The target is a PTS EIIA type-2 domain-containing protein from Bacilli: MNNSQLINKSLIELNVHAQTKNEALREVANIAYNAGRLESGESYLNGMLERENTSTTGFGGGVAIPHAKVDGVLEPTISVIKLKQAVEWNAMDDKPVQLLIALAVPKKQEGTVHLKLLAKLSENLMEEDFVDSLQSANTKEEILKTITSIFK

The starting binder is a nanobody of 121 residues: QVQLQESGGGLVQPGGSLRLSCAASGRLSSGDFMSWFRQAPGKEREFVATAFGPSGMAFYADSVQGRFTVSRDNAKNTVYLQMNSLKPEDTAVYYCAILNADDLDDDDDYWGQGTQVTVSS

Predicted structure:
């Protein structure tokens, strides 16, 4: 698969309504499914829920990185979702989350590319300017440009 | 010129625990992160666990989820793998690797020599 197809505008949604973490994760799964990235939205949702049970994906600064590696994912996928209202995530800084950067990985994904993608996201989320750019963005195009800029 | 030193392997009974460590010496580059892999006899090397950055965010293979815990001591450039509830299927040489998030090719990955873990009654 070509890395330039990790994310596109159909995987980006702004002003998404959710009142709970579980509702937000369902929206993540629905968006990836509707974008043709999943055989099973439920498989990806359950995978993310199981991951949340082991430790929070709430990175801090209003951001979470929900992720799962499951059979129902067709190809490595990044989705970006901005919630209309921040939702409790038990984040590492105890603040609610409004920005989701979600990763879906096929269970049979080999090599180290997906690990490098996760590491790249984690590295950039420590940079205040990167997070501010995503949080202040008003269009899918701004989000897409910002995300793709960290992958050369 | 980064060097990796794995330790903590050994022989253990099923249900037992081991803690592996991997220390990186030398200067790490921007984008470097540390991961655990393993290779059982006659099988391909497979991913086990990785920790991302100082936050402690982690990713695990399904076969070890809930039993293994990866952690990192940033002050020592050391990553740990706590292995609990060990099974004979966990028998393998465990490798530490340094991967670089800025380089999607495998050319600049660094691998340790490996430490043997044997789970046998």

Residues are numbered sequentially along each chain, not by an antibody scheme. The site centres on a target helix that presents Leu115, Leu118 and Ala119 alongside the charged Lys116, Lys120 and Glu123. The nanobody's acidic CDR3 loop faces the lysines, while its CDR2 loop reaches toward the target's Thr57, Phe59 and His67.

All structures and outcomes here are model predictions, and none has been checked by experiment. Each variant is compared with the reference, meaning the best design so far.

What happens when F52H in CDR2 is combined with N100Q in CDR3?

Result: The variant scores below the reference. The binder's Phe52 packs against the target's Leu118 and Ala119, while Asn100 only grazes Lys116. The mutant cannot be placed reliably, so its contacts are unknown. A polar histidine may suit that nonpolar patch poorly, but either mutation could be responsible.

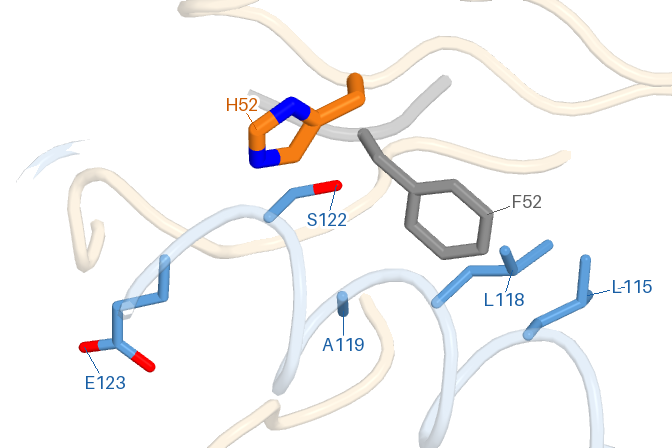
F52H near target Leu115, Leu118, Ala119, Ser122 and Glu123, with the old side chain gray, the new one orange and target residues blue. Throughout, dashed lines are the polar contacts of just the one model drawn; a bond that most other predictions lack is treated as absent in the text.

How does N100T fare on its own?

Result: It scores level with the reference and is not kept. Threonine, like asparagine, only brushes the target's Lys116, so exchanging these small polar side chains changes little at the interface.

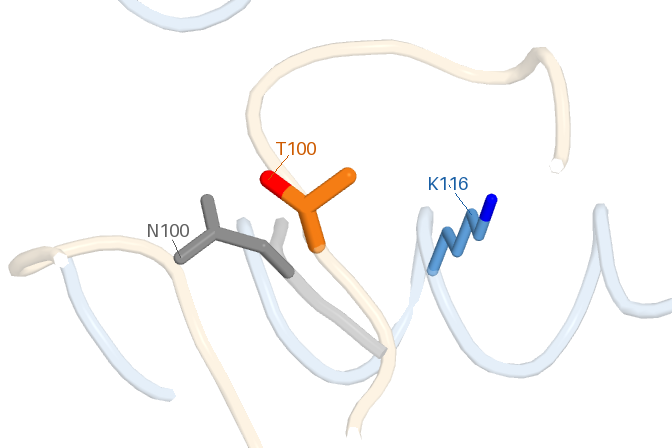
N100T beside target Lys116.

What does F33P do in CDR1?

Result: Predicted binding is about the same, and Phe33 stays. The phenylalanine rests on the target's Leu115, Lys116 and Ala119, whereas proline reaches only Ala119. The ring's extra contacts appear dispensable in this design.

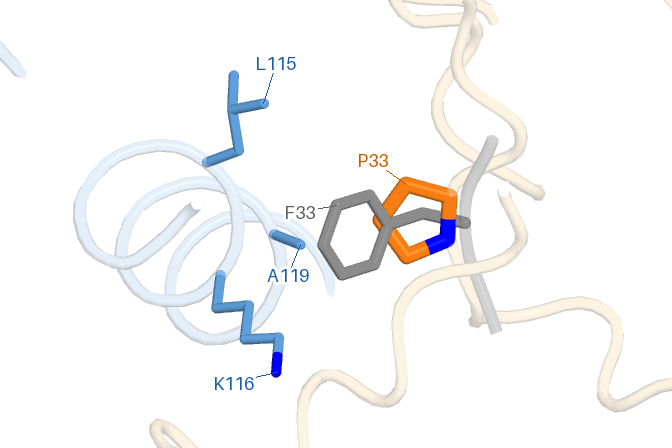
F33P with target Leu115, Lys116 and Ala119.

How does the complex respond to A101S in CDR3?

Result: The mutation is predicted to strengthen binding, and the variant becomes the reference. Alanine packs against the target's Ala119. Serine keeps that contact, adds packing on Lys120 and hydrogen-bonds to Glu123. Its hydroxyl probably helps by offering the carboxylate a partner while adding very little bulk.

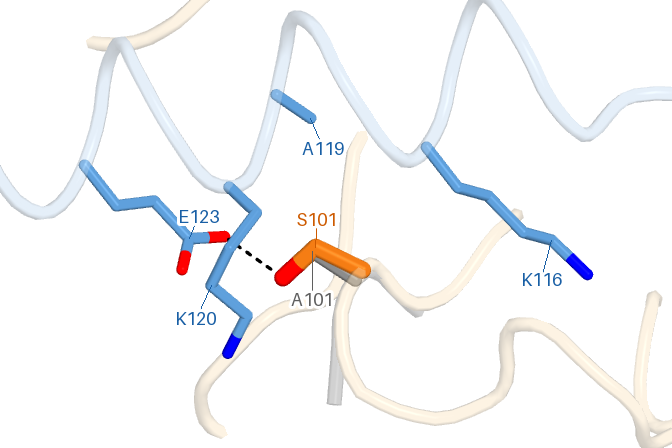
A101S with target Lys116, Ala119, Lys120 and Glu123.

What is the effect of D105S, further along CDR3?

Result: The variant scores about even with the reference and is set aside. In the current model, Asp105 only skims the target's Met1, while serine makes a backbone hydrogen bond to Lys116. Aspartate makes that bond too in the starting model, so it does not require serine.

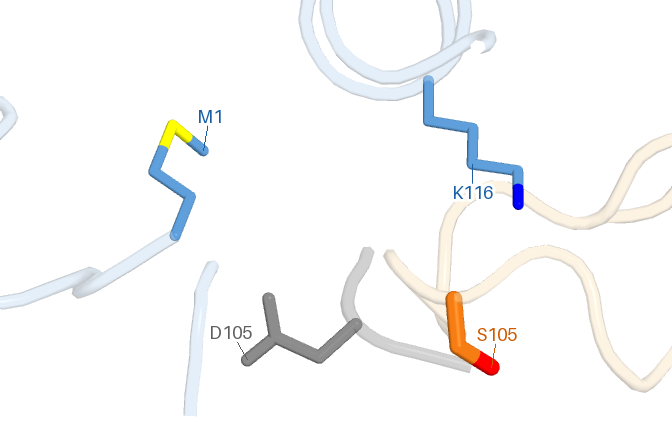
D105S with target Met1 and Lys116.

What follows from changing two CDR3 aspartates together, with D102G and D109G?

Result: Predicted binding hardly moves, and both aspartates stay. Asp102 forms a salt bridge with the target's Lys120 but also lies near the like-charged Glu123, and Asp109 pairs with Lys116. Gly102 just brushes Lys120, and Gly109 has no lasting contact. Relief from repulsion may offset the lost bridges, or these ion pairs may contribute little in competition with water.

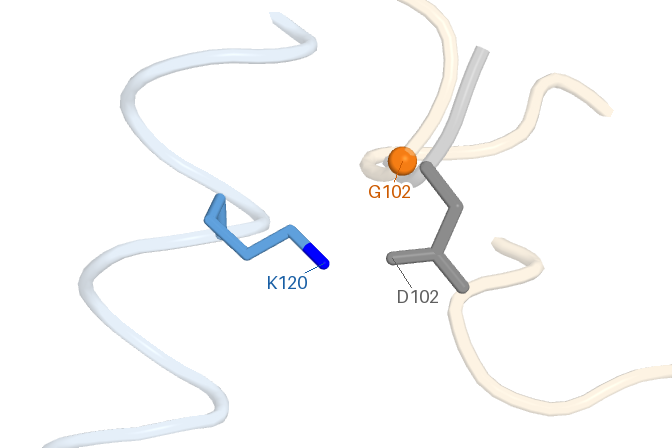
D102G beside target Lys120.

How does S55I in CDR2 compare?

Result: It scores much like the reference and is not adopted. Serine lightly touches the target's Phe59, Met92 and Met126, while isoleucine packs against Phe59 and Met92. The match looks chemically sensible, but added nonpolar contact brings no clear gain here.

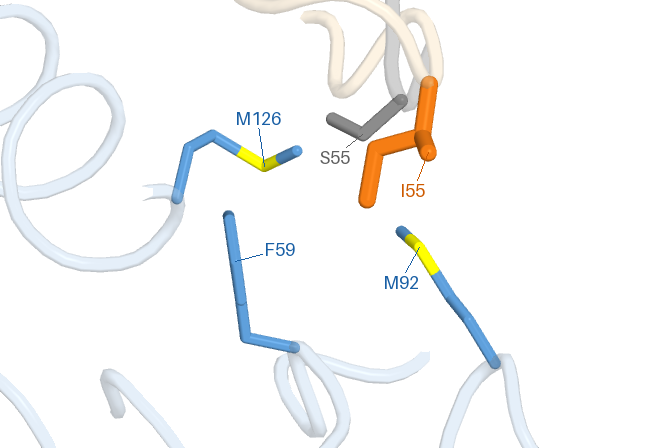
S55I with target Phe59, Met92 and Met126.

What comes of pairing F52S with S101Q?

Result: This variant scores far below the reference. The binder's Phe52 lies against the target's Leu118, Ala119 and Ser122, and Ser101 packs on Ala119 and Lys120 while bonding to Glu123. No dependable binding pose emerges for the mutant. Serine at 52 could leave the nonpolar patch uncovered, and glutamine at 101 could crowd the helix, but the pair does not separate these effects.

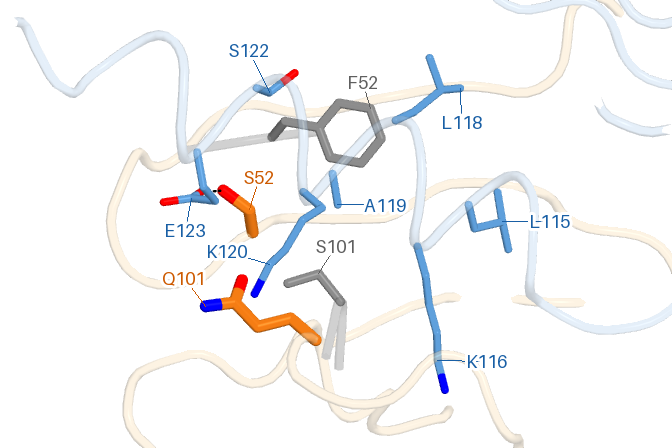
S101Q and F52S with target Leu115, Lys116, Leu118, Ala119, Lys120, Ser122 and Glu123.

What does N100W do in CDR3?

Result: It is predicted to weaken binding greatly and is dropped. Asn100 has only a glancing contact with the target's Lys116, and the tryptophan variant has no reliable pose, so contacts cannot explain the loss. Since threonine is tolerated, the large ring may disturb the shape of CDR3.

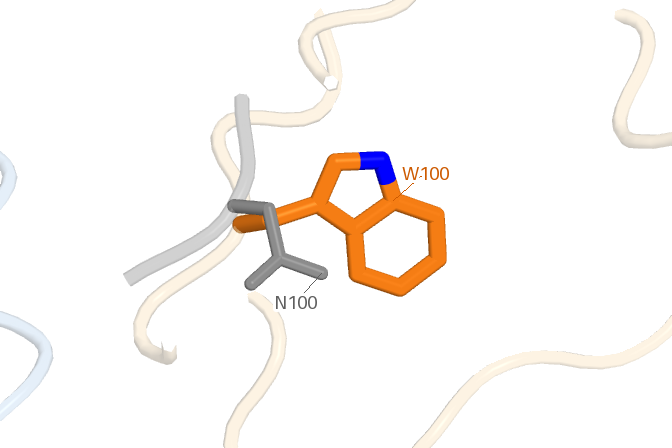
N100W, with no target residue close enough to be drawn.

How does D103Q fare in the same loop?

Result: The variant scores on a par with the reference, which is retained. Aspartate and glutamine both make a backbone hydrogen bond to the target's Lys116. A main-chain bond can survive a side-chain swap, which probably explains the tolerance.

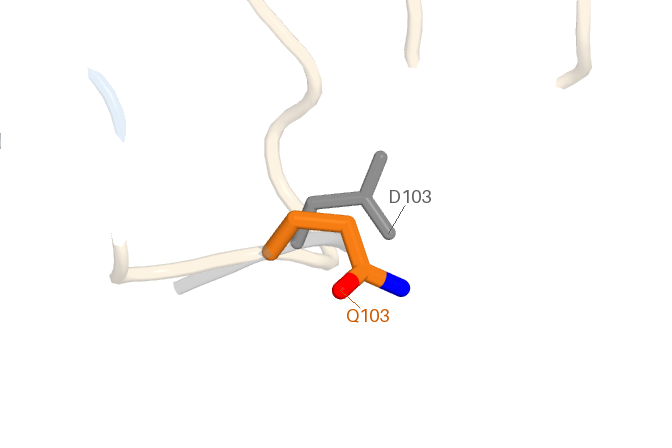
D103Q, with no target residue close enough to be drawn.

What does G31S in CDR1 change?

Result: Predicted binding stays roughly where it is, and Gly31 remains. Glycine grazes the target's Glu123, and serine grazes both Glu123 and Lys120. The new hydroxyl is near charged partners but forms no hydrogen bond with them.

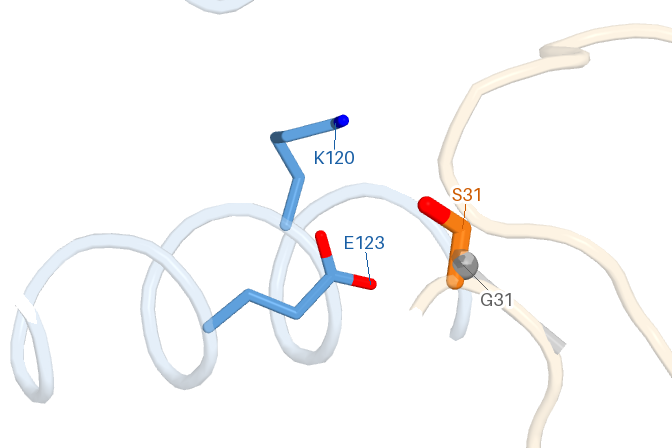
G31S with target Lys120 and Glu123.

What happens with F52L and S55N together in CDR2?

Result: The pair scores above the reference, and both mutations are carried forward. Leu52 keeps phenylalanine's packing on the target's Leu118 and Ala119, though not on Ser122. Asn55 packs against Phe59 and Met126, which serine only skims. The binder's Asp102 also no longer sits close to Glu123. Leucine preserves the nonpolar character that histidine and serine lack, but neither mutation can take the credit alone.

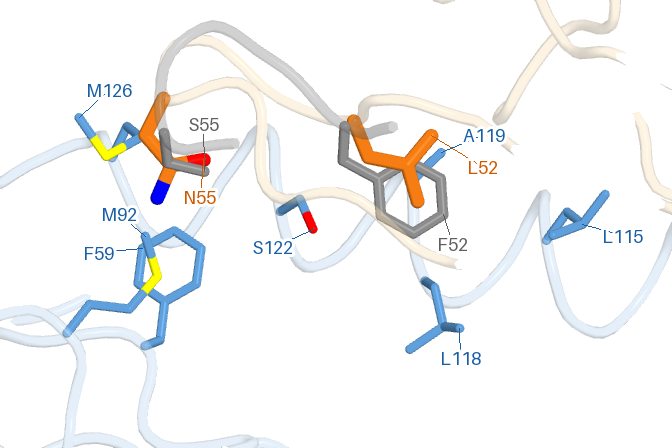
F52L and S55N with target Phe59, Met92, Leu115, Leu118, Ala119, Ser122 and Met126.

How does M57F, also in CDR2, affect the complex?

Result: Binding is predicted to strengthen, making this variant the reference. The binder's Met57 packs on the target's Thr57, Phe59 and Met92. Phenylalanine keeps Thr57 and Phe59 and reaches Ile65 in place of Met92. A rigid, flat ring may fill this largely hydrophobic patch better than a flexible chain. The gain comes even though the binder's Phe37 loses its packing on target Leu115, and Asn55 on target Phe59.

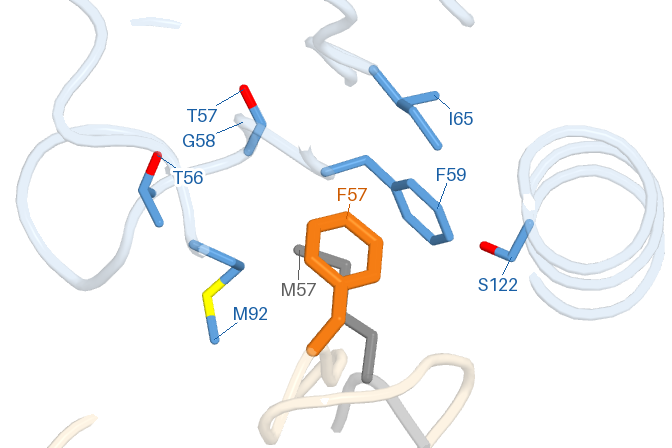
M57F with target Thr56, Thr57, Gly58, Phe59, Ile65, Met92 and Ser122.

What is the effect of F59Q in the binder's CDR2?

Result: The variant scores above the reference and replaces it. The binder's Phe59 packs against the target's His67 and Leu118. Glutamine still packs on Leu118 and now hydrogen-bonds to Arg51 and His67. Its amide seems to suit this polar part of the site, offering bonds that a phenyl ring cannot.

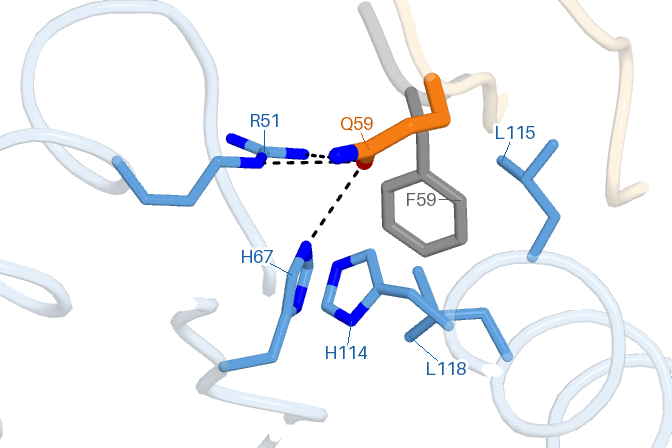
F59Q with target Arg51, His67, His114, Leu115 and Leu118.

What does F57M do with Gln59 in place?

Result: It is predicted to weaken binding, so Phe57 stays. Both side chains pack on the target's Thr57, Phe59, Ile65 and Met92, and the visible difference lies elsewhere. The binder's Gln59 loses its hydrogen bond to Arg51, and its framework Gln65 loses one to the backbone of target Thr54. The ring may help hold these neighbours in position.

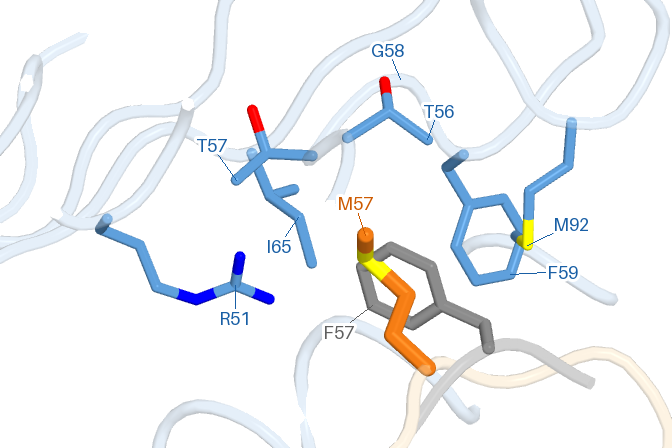
F57M with target Arg51, Thr56, Thr57, Gly58, Phe59, Ile65 and Met92.

How does S101Q fare by itself?

Result: It scores below the reference, and Ser101 is retained. Like serine, glutamine packs on the target's Ala119 and Lys120 and hydrogen-bonds to Glu123. It also packs against Glu123, and the binder's Asp102 is no longer near that like charge. These contacts do not explain the loss, though the longer side chain may be harder to fit against the helix.

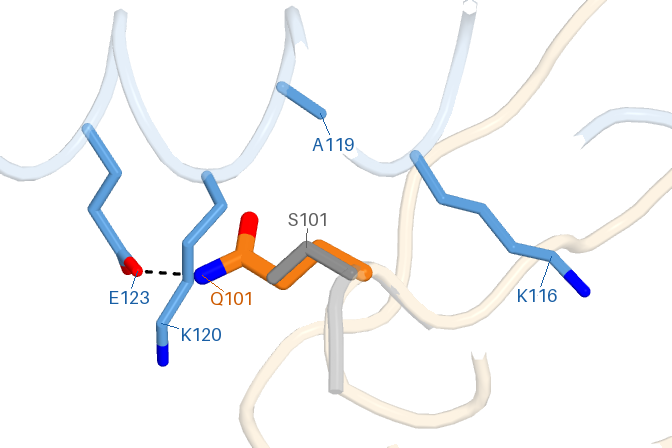
S101Q with target Lys116, Ala119, Lys120 and Glu123.

What happens with F57Q?

Result: The variant scores far below the reference and is discarded. Glutamine keeps contact with the target's Phe59 and Met92 but loses Thr57 and Ile65. The binder's Phe37 and Leu99 gain packing on Leu115, and Asn55 on Met126, without making up the difference. A polar amide probably pays a price for sitting in this hydrophobic patch.

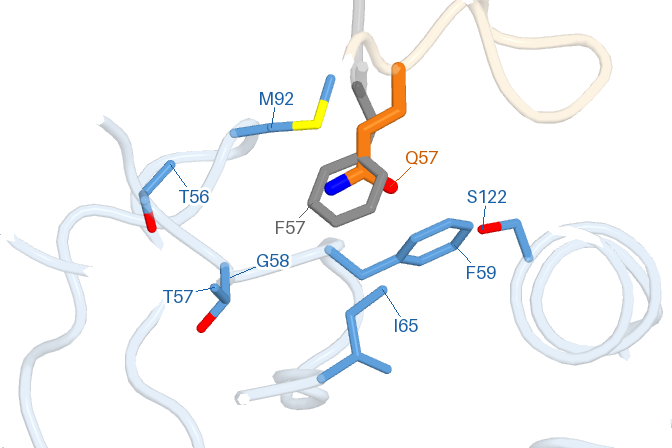
F57Q with target Thr56, Thr57, Gly58, Phe59, Ile65, Met92 and Ser122.

What does S30R in CDR1 do?

Result: Predicted binding is essentially unchanged, and the reference stands. Neither serine nor arginine makes a persistent contact with the target, so the added charge finds no steady partner.

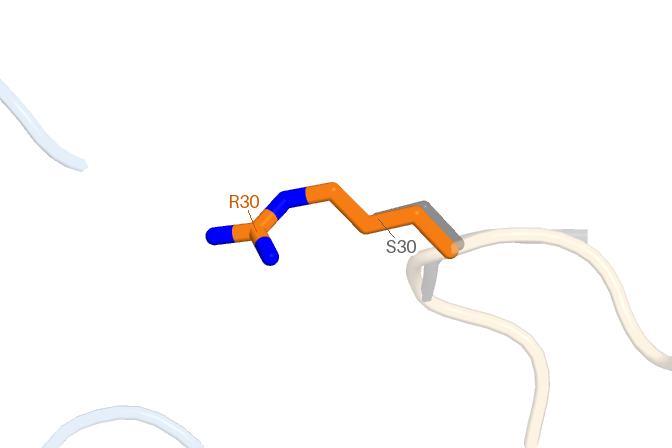
S30R, with no target residue close enough to be drawn.

The best design overall carries F52L, S55N, M57F, F59Q and A101S. It scores far above the starting nanobody, and its interface is predicted with confidence.

Its sequence is: QVQLQESGGGLVQPGGSLRLSCAASGRLSSGDFMSWFRQAPGKEREFVATALGPNGFAQYADSVQGRFTVSRDNAKNTVYLQMNSLKPEDTAVYYCAILNSDDLDDDDDYWGQGTQVTVSS

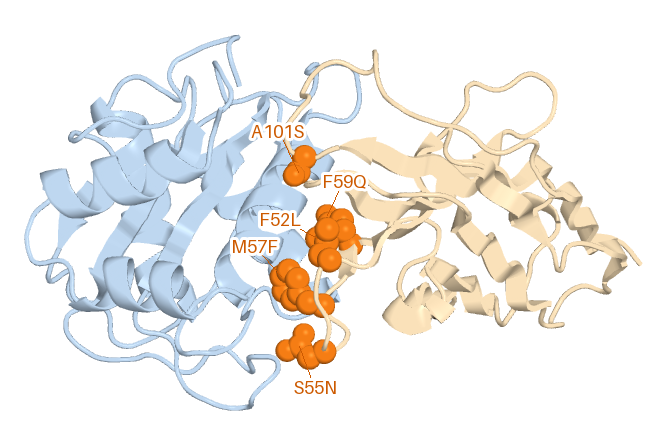
The whole final complex, with the target pale blue, the binder pale orange and side chains that differ from the start as orange spheres.

Against this target, the predictions favor an aromatic ring at binder position 57, set against the target's Thr57, Phe59, Ile65 and Met92. At binder position 59 they favor glutamine, which bonds to Arg51 and His67, and at 101 a small hydroxyl side chain that reaches Glu123. They also appear to favor a hydrophobic residue at 52 over the target's Leu118 and Ala119, although that position is only changed in pairs, with leucine arriving alongside Asn55.

The binder's Phe33 and Phe47 cover the target's Leu115, and its acidic CDR3 meets Lys116 and Lys120, yet Phe33 and several of those aspartates can be replaced with little predicted effect. The predictions argue against methionine and especially glutamine at 57, glutamine at 101, tryptophan at 100 and, less certainly, polar residues at 52. Overall, they favor matching each side chain's size and polarity to its patch of the target over simply adding contacts.